The target is a predicted DNA-binding transcriptional regulator from Vibrionaceae.

Target sequence: MSQHVELLETVEECDDATSFLCASNKLINLKLKALLPNIFVQDELVMEYAVEPLLKEDGPLVTTDVVSKLMFAMGKISLETYADIGLYAQVLEYAQSQPNKLSFGDDMIYDFISNQAVLSTQQDSFYLESINQLKFSSFEVFSQMRYESLIKTVLKLSCEMLLEKIEEEITQ

Starting binder sequence: SKSNLSPVEFKRKVAQIEARLAEEAEKELEKQFAEIEKKHSSPVEILRLKIKVEYQAYEQASEAKAKEVAELAKQ

The predicted pose of the binder on its target:
């Protein structure tokens, strides 16, 4: 609960993409682990004697990589959802390998946005064009003020949509 | 165009127009973001609306700049 609130505050207040990616990957992990009991047989004895021991903090089902693979292998999340979870982890790993924190304007962040399945629907498909309009705008004063803000808002949207899609798919 | 302004003075006046319009757009966006957050509870809906109004503010400010610069050029 306290960690969750701190992560949401970091997502809202961060000024760089690396901080965003660190917090958002932790939020994804928390969401997956909160929903993890839902993928098992819902019998009282099964839950008490088998599932609860598997879900303890020192158990085998802790990391996003392990949990997301289990959920995908069991047919509980779609390929698209599994891929977006993996992409979030891969971009964080890239960002942490860099000597400095990534800005929201980094080309890797643009590529990250362009490859997310949750943003590929018609409703959400115009964001890359909007980002490019601001990046290459002749109205330099305004575009400099808003370029990284727009990217951050799009990233926040993608994180919220992924978290919602994870929950929707697991609780069907 | 037969403008009375030197190229340097024209660029300076264009920069003044840009700074004013950007400041006005930022103030309007702050109002719109606060209104969106007050009227809506869905995080996804709030964020989609913020993206939409941010891009609309860019379009409106760009149109206003184009009109003011064109009027400046006629002087």
């Amino acid at each position: 609960m306290s960690q969750h609130v701190e992560l949401l505050e970091t997502v809202e207040e961060c000024d760089d993409a690396t901080s965003f990616l660190c917090a958002s990957n932790k939020l994804i992990n928390l969401k997956l682990k909160a929903l993890l009991p839902n993928i098992f047989v819902q019998d009282e004895l099964v839950m008490e004697y088998a599932v609860e021991p598997l879900l303890k903090e020192d158990g085998p089902l802790v990391t996003t990589d392990v949990v997301s693979k289990l959920m995908f292998a069991m047919g509980k999340i779609s390929l698209e959802t599994y891929a977006d979870i993996g992409l979030y982890a891969q971009v964080l790993e890239y960002a942490q390998s860099q000597p400095n924190k990534l800005s929201f304007g980094d080309d890797m962040i643009y590529d990250f946005i362009s490859n997310q399945a949750v943003l590929s629907t018609q409703q959400d498909s115009f964001y890359l064009e909007s980002i490019n309009q601001l990046k290459f705008s002749s109205f330099e004063v305004f575009s400099q003020m808003r370029y990284e803000s727009l990217i951050k808002t799009v990233l926040k949207l993608s994180c919220e949509m992924l978290l919602e899609k994870i929950e929707e798919e697991i609780t069907q | 165009s037969k403008s009375n302004l030197s190229p340097v003075e024209f660029k300076r006046k264009v920069a003044q127009i840009e700074a004013r319009l950007a400041e006005e757009a930022e103030k309007e966006l702050e109002k719109q973001f606060a209104e969106i957050e007050k009227k809506h509870s869905s995080p996804v809906e709030i964020l989609r609306l913020k993206i939409k109004v941010e891009y609309q503010a860019y379009e409106q400010a760009s149109e206003a700049k184009a009109k003011e610069v064109a009027e400046l050029a006629k002087q």

All structures and outcomes described here are computed, and none comes from an experiment.

The first variant is E26D/L47F/A61I. Binder E26 packs on target M145 and forms a salt bridge with R146, L47 lies against K156 and L157, and A61 touches F139. The variant is expected to reduce affinity sharply. The binder docks differently, with F47 among target F126, Y127 and their neighbours and I61 on V141, while D26 keeps the salt bridge but leaves M145. The larger side chains may not fit the original arrangement.

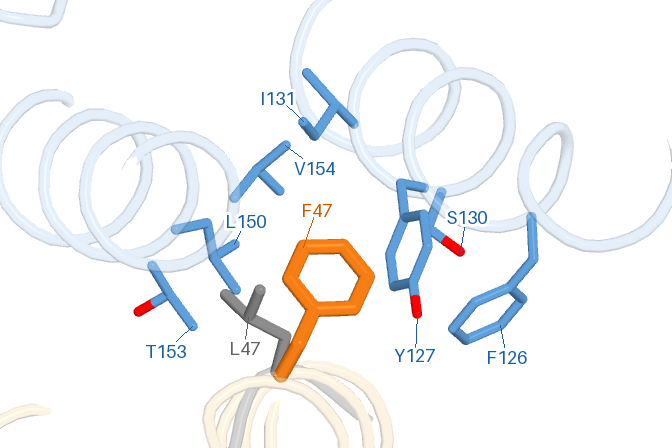
L47F near target F126, Y127 and L150, with the old side chain in gray, the new one in orange and target residues in blue. These views use one predicted model apiece and draw its polar contacts as dashes; the description keeps to bonds found in a majority of the models.

In K50T/I51Y/Y58L, binder K50 only grazes target T153, but I51 sits among Y127, L150, T153, V154 and L157, and Y58 packs on L134 and F142 and hydrogen-bonds to S137. Predicted affinity falls steeply, and no reliable binding mode emerges. Tyrosine may crowd the hydrophobic site at 51, and leucine cannot make the hydrogen bond at 58.

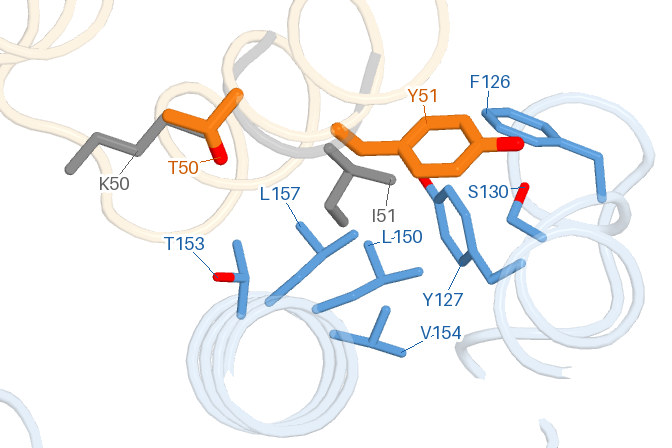
I51Y and K50T overlaid near target Y127, L150, T153 and V154.

L47Y/R48L/A61P changes binder L47, on target K156 and L157, A61, on F139, and R48, which hydrogen-bonds to Q123 and pairs with D124. A large reduction in affinity is expected. Y47 reaches more of the target and P61 touches F142, but L48 gives up the polar links and binder E54 loses its salt bridge to R146. These losses, and a proline within a helix, probably outweigh the added packing.

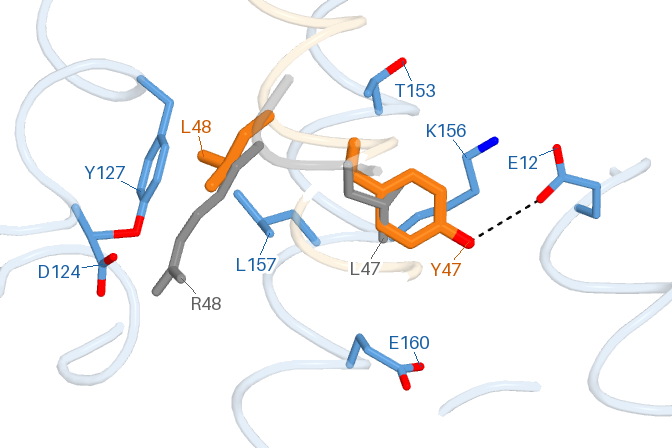
L47Y and R48L with target D124, Y127, K156 and L157.

E18K/A61Q/S62N alters three binder residues around target F139, which E18 and A61 pack on and S62 brushes. This is expected to reduce affinity greatly. N62 now packs on F139, but K18 moves to F142, Q61 makes only glancing contacts, and binder A25 loses F142. The aromatic patch may prefer a small residue at 61.

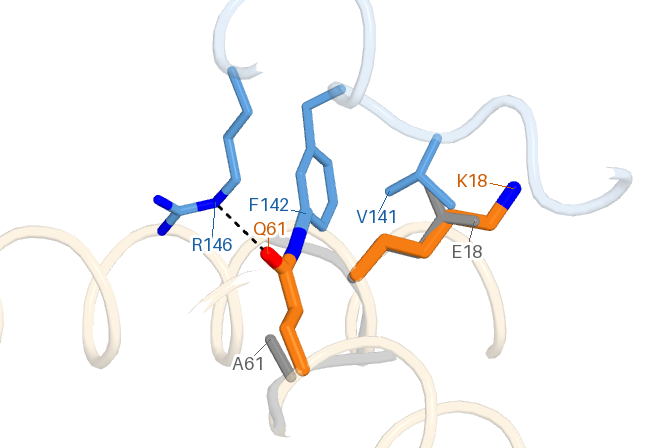
E18K and A61Q beside target V141, F142 and R146, with the designs superposed.

In A19I/V44E/Y55K, binder A19 has no stable partner, V44 rests on target L157, E160 and M161, and Y55 lies on S130 and Q133. Affinity is expected to drop. The binder adopts another orientation, with I19 on F126 and Y127, K55 on F142 and E44 out of steady contact. Glutamate is plausibly a poor match for a hydrophobic spot next to acidic E160.

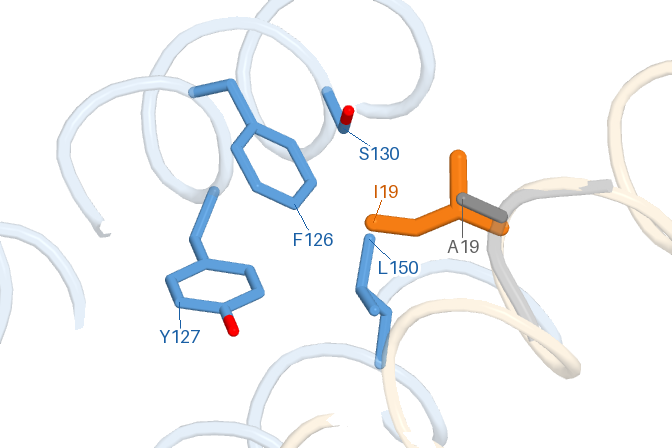
A19I near target F126, Y127, S130 and L150, with the designs superposed.

K11Q/E26D/V44K changes binder K11, which has no lasting contact, E26, on target M145 and R146, and V44, on L157, E160 and M161. The variant is expected to reduce affinity. K44 keeps those neighbours and adds a salt bridge to E164, while the shorter D26 again holds R146 but loses M145. An exposed ion pair may be too little to make up for lost packing.

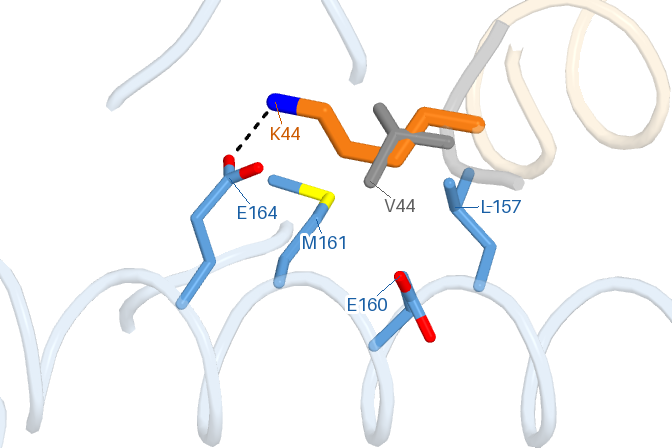
V44K with target L157, E160, M161 and E164.

Next comes V44I/K52Q/Y55H. Binder V44 covers target L157, E160 and M161, K52 has no steady partner, and Y55 packs on S130 and Q133. Together the mutations are expected to enhance affinity greatly, and this variant becomes the baseline. I44 extends to E164, Q52 brushes F126, and H55 packs on F126 while hydrogen-bonding to S130 and Q133. Binder R48 also gains a hydrogen bond to Y127. Fuller packing and better polar pairing probably contribute, though no single mutation can be credited.

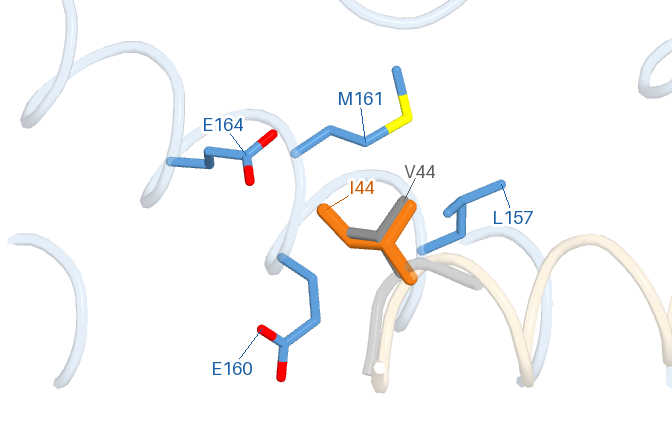
V44I with target L157, E160, M161 and E164.

In L21V/Q52M/Y58R, binder L21 and Q52 lightly touch target F139 and F126, respectively, while Y58 spans Q133, L134, S137 and F142. A steep loss of affinity is predicted. V21 loses its contact and M52 adds nothing. R58 retains L134 and F142 but hydrogen-bonds to S130 instead of S137, suggesting that a flexible cation is a poor substitute for the tyrosine ring.

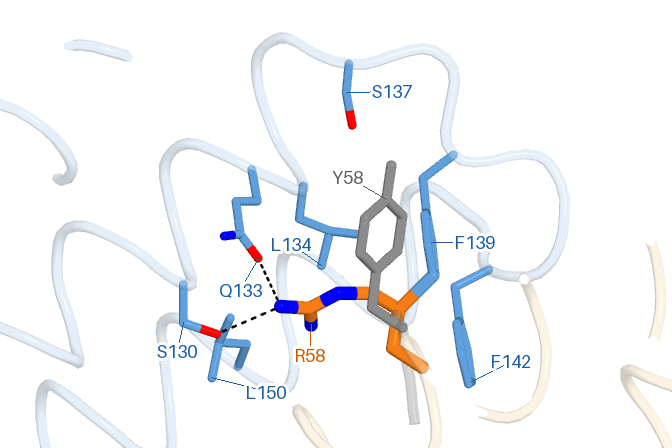
Y58R among target S130, L134, S137 and F142.

L47A/E54L/K65R replaces binder L47, on target K156 and L157, E54, which packs on L150 and pairs with R146, and K65, on F139. Expected affinity is much reduced. R65 stays on F139, but A47 no longer reaches K156, and L54 trades R146 for F142. Hydrophobic contact at 54 probably does not replace the salt bridge.

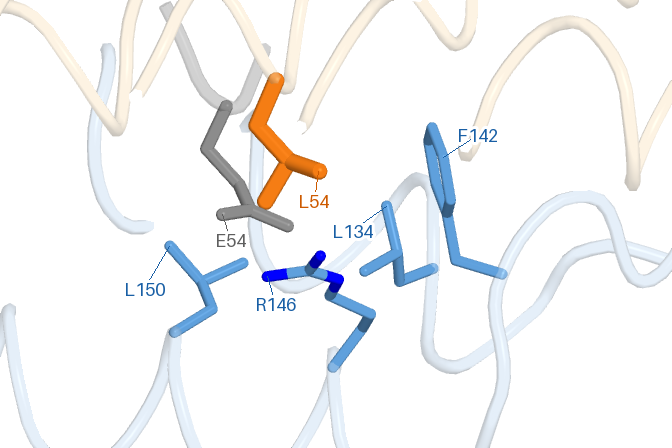
E54L with target F142, R146 and L150.

In E28K/K38R/H55K, binder E28 and K38 make no stable target contact, while H55 touches F126 and hydrogen-bonds to S130 and Q133. The set is expected to enhance affinity and is carried forward as the baseline. K55 packs on F126 and S130 without those hydrogen bonds, and K28 and R38 remain off the interface. The contacts do not explain the gain. Lysine at 55 also appeared in a weaker-predicted variant, so its value may depend on the other mutations.

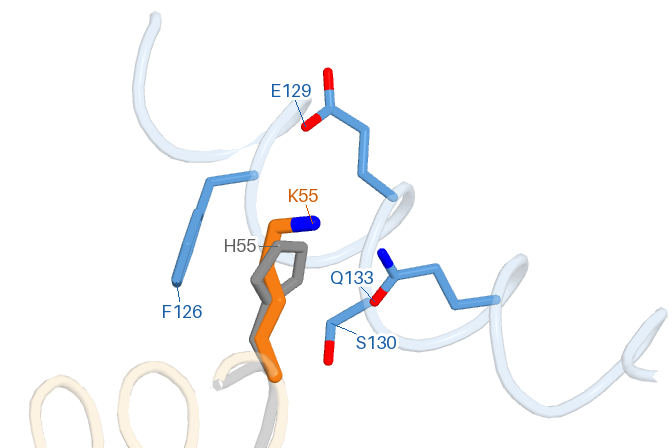
H55K beside target F126, E129, S130 and Q133.

R48M/I51R/E54D changes binder R48, hydrogen-bonded to target Y127, I51, nestled among F126, Y127, L150, T153 and V154, and E54, paired with R146. It is expected to reduce affinity drastically, and the binder cannot be placed with confidence. Burying a charge at 51 is likely costly, and both flanking polar links may suffer too.

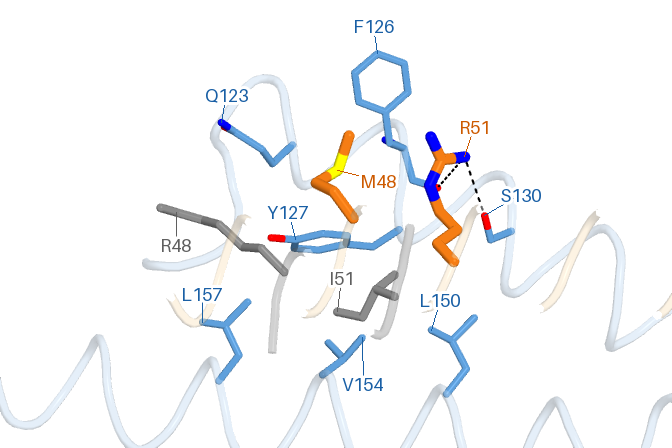
I51R and R48M overlaid near target F126, Y127, L150 and V154.

A19K/A22I/A57D replaces three binder alanines. A19 skims target V141, A22 packs on F142 and M145, and A57 skims F142. Predicted affinity drops markedly. K19 loses contact, I22 moves to F139, and D57 pairs with R146 while binder E26 loses both R146 and M145. Added bulk may push the first helix off this patch, and D57 may compete with E26 for the arginine.

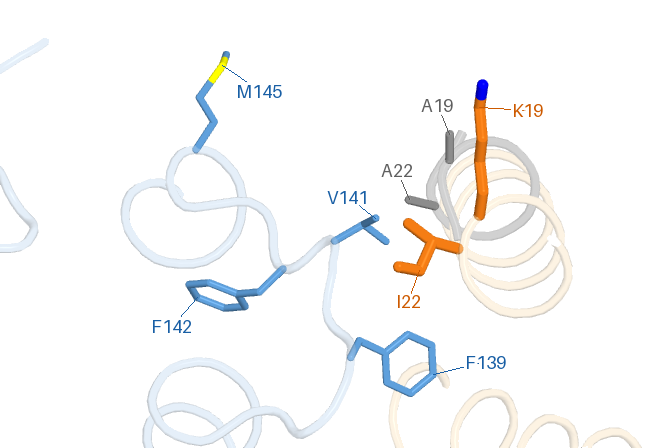
A22I and A19K near target F139, V141, F142 and M145.

In I44K/K55L/S62E, binder I44 covers target L157, E160, M161 and E164, K55 lies on F126 and S130, and S62 grazes F139. The expected result is a large reduction in affinity. K44 pairs with E164, L55 shifts toward Y127, and E62 hydrogen-bonds to the V141 backbone. However, binder A22 and E26 lose M145, and E18 leaves F139 and comes near the like-charged E140. Disturbance of the first helix may outweigh the new bonds.

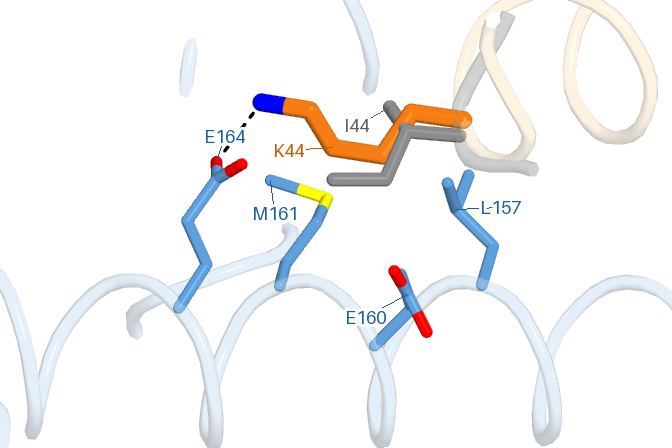
I44K with target L157, E160, M161 and E164.

F33W/I51L/Q52R changes binder F33, which just reaches target R146, I51, in its hydrophobic site, and Q52, on F126. Affinity is expected to be greatly reduced. W33 makes only faint contacts and R52 stays on F126, but L51 loses F126 and L150, and binder R48 loses its hydrogen bond to Y127. The site may need the particular branching of isoleucine as well as its hydrophobicity.

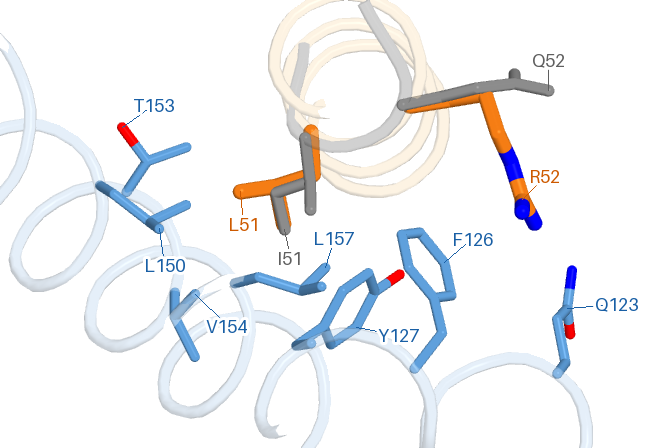
I51L and Q52R with target F126, Y127, L150 and V154.

P43Q/L47Q/R48T alters binder P43, on target E160, L47, on K156 and L157, and R48, on L157 and Y127. These mutations are expected to reduce affinity severely, and no dependable docking remains. Glutamine and threonine probably cover L157 poorly, and threonine is likely too short to reach Y127.

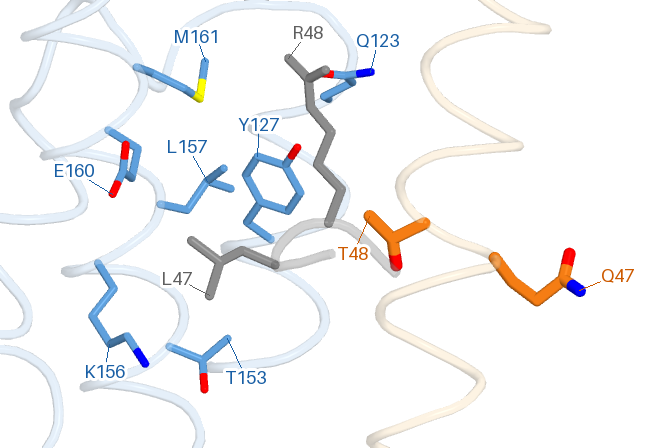
R48T and L47Q overlaid near target Y127, K156 and L157.

In E18K/E54L/A57H, binder E18 packs on target F139, E54 engages R146 and L150, and A57 lightly touches F142. Expected affinity falls sharply. The binder shifts, with K18 pairing with E140, L54 on L134 and F142, and H57 grazing V141, while binder A22 and E26 lose M145. Removing the E54 salt bridge may again be part of the cost.

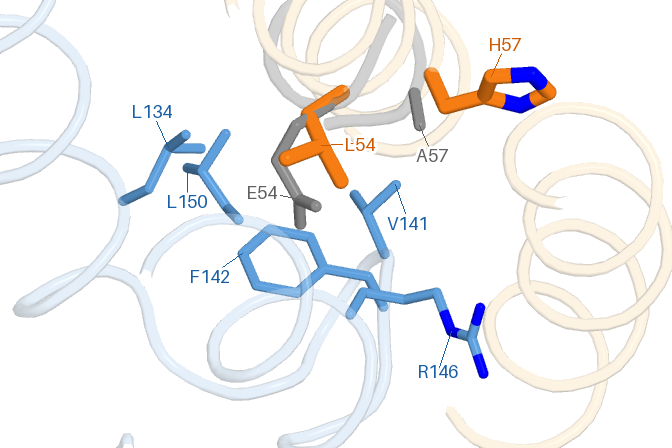
E54L and A57H near target L134, F142 and R146, with the designs superposed.

The best design overall carries E28K/K38R/V44I/K52Q/Y55K. It has a confidently modelled interface and is expected to enhance affinity greatly over the start.

Final binder sequence: SKSNLSPVEFKRKVAQIEARLAEEAEKKLEKQFAEIERKHSSPIEILRLKIQVEKQAYEQASEAKAKEVAELAKQ

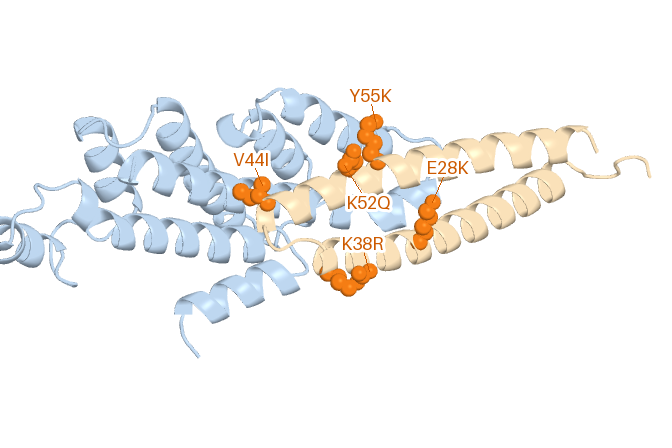
The final complex, with the target in pale blue, the binder in pale orange and side chains that differ from the start as orange spheres.

Because mutations came in threes, preferences at single positions are inferences. The predictions favor a hydrophobic core on the binder's second helix, with isoleucine at 51 against target F126, Y127, L150 and V154, isoleucine at 44 and leucine at 47 over L157, and tyrosine at 58 on L134, S137 and F142. Around it they favor arginine at 48 for Y127, glutamates at 26 and 54 for R146, and lysine or histidine at 55 near F126 and S130. Small residues at 22, 57 and 61 appear to let both helices sit close to the patch formed by F139, F142 and M145. The predictions disfavor charge at 44 or 51, extra bulk at 22, 47 or 61, and new salt bridges gained at the expense of existing packing.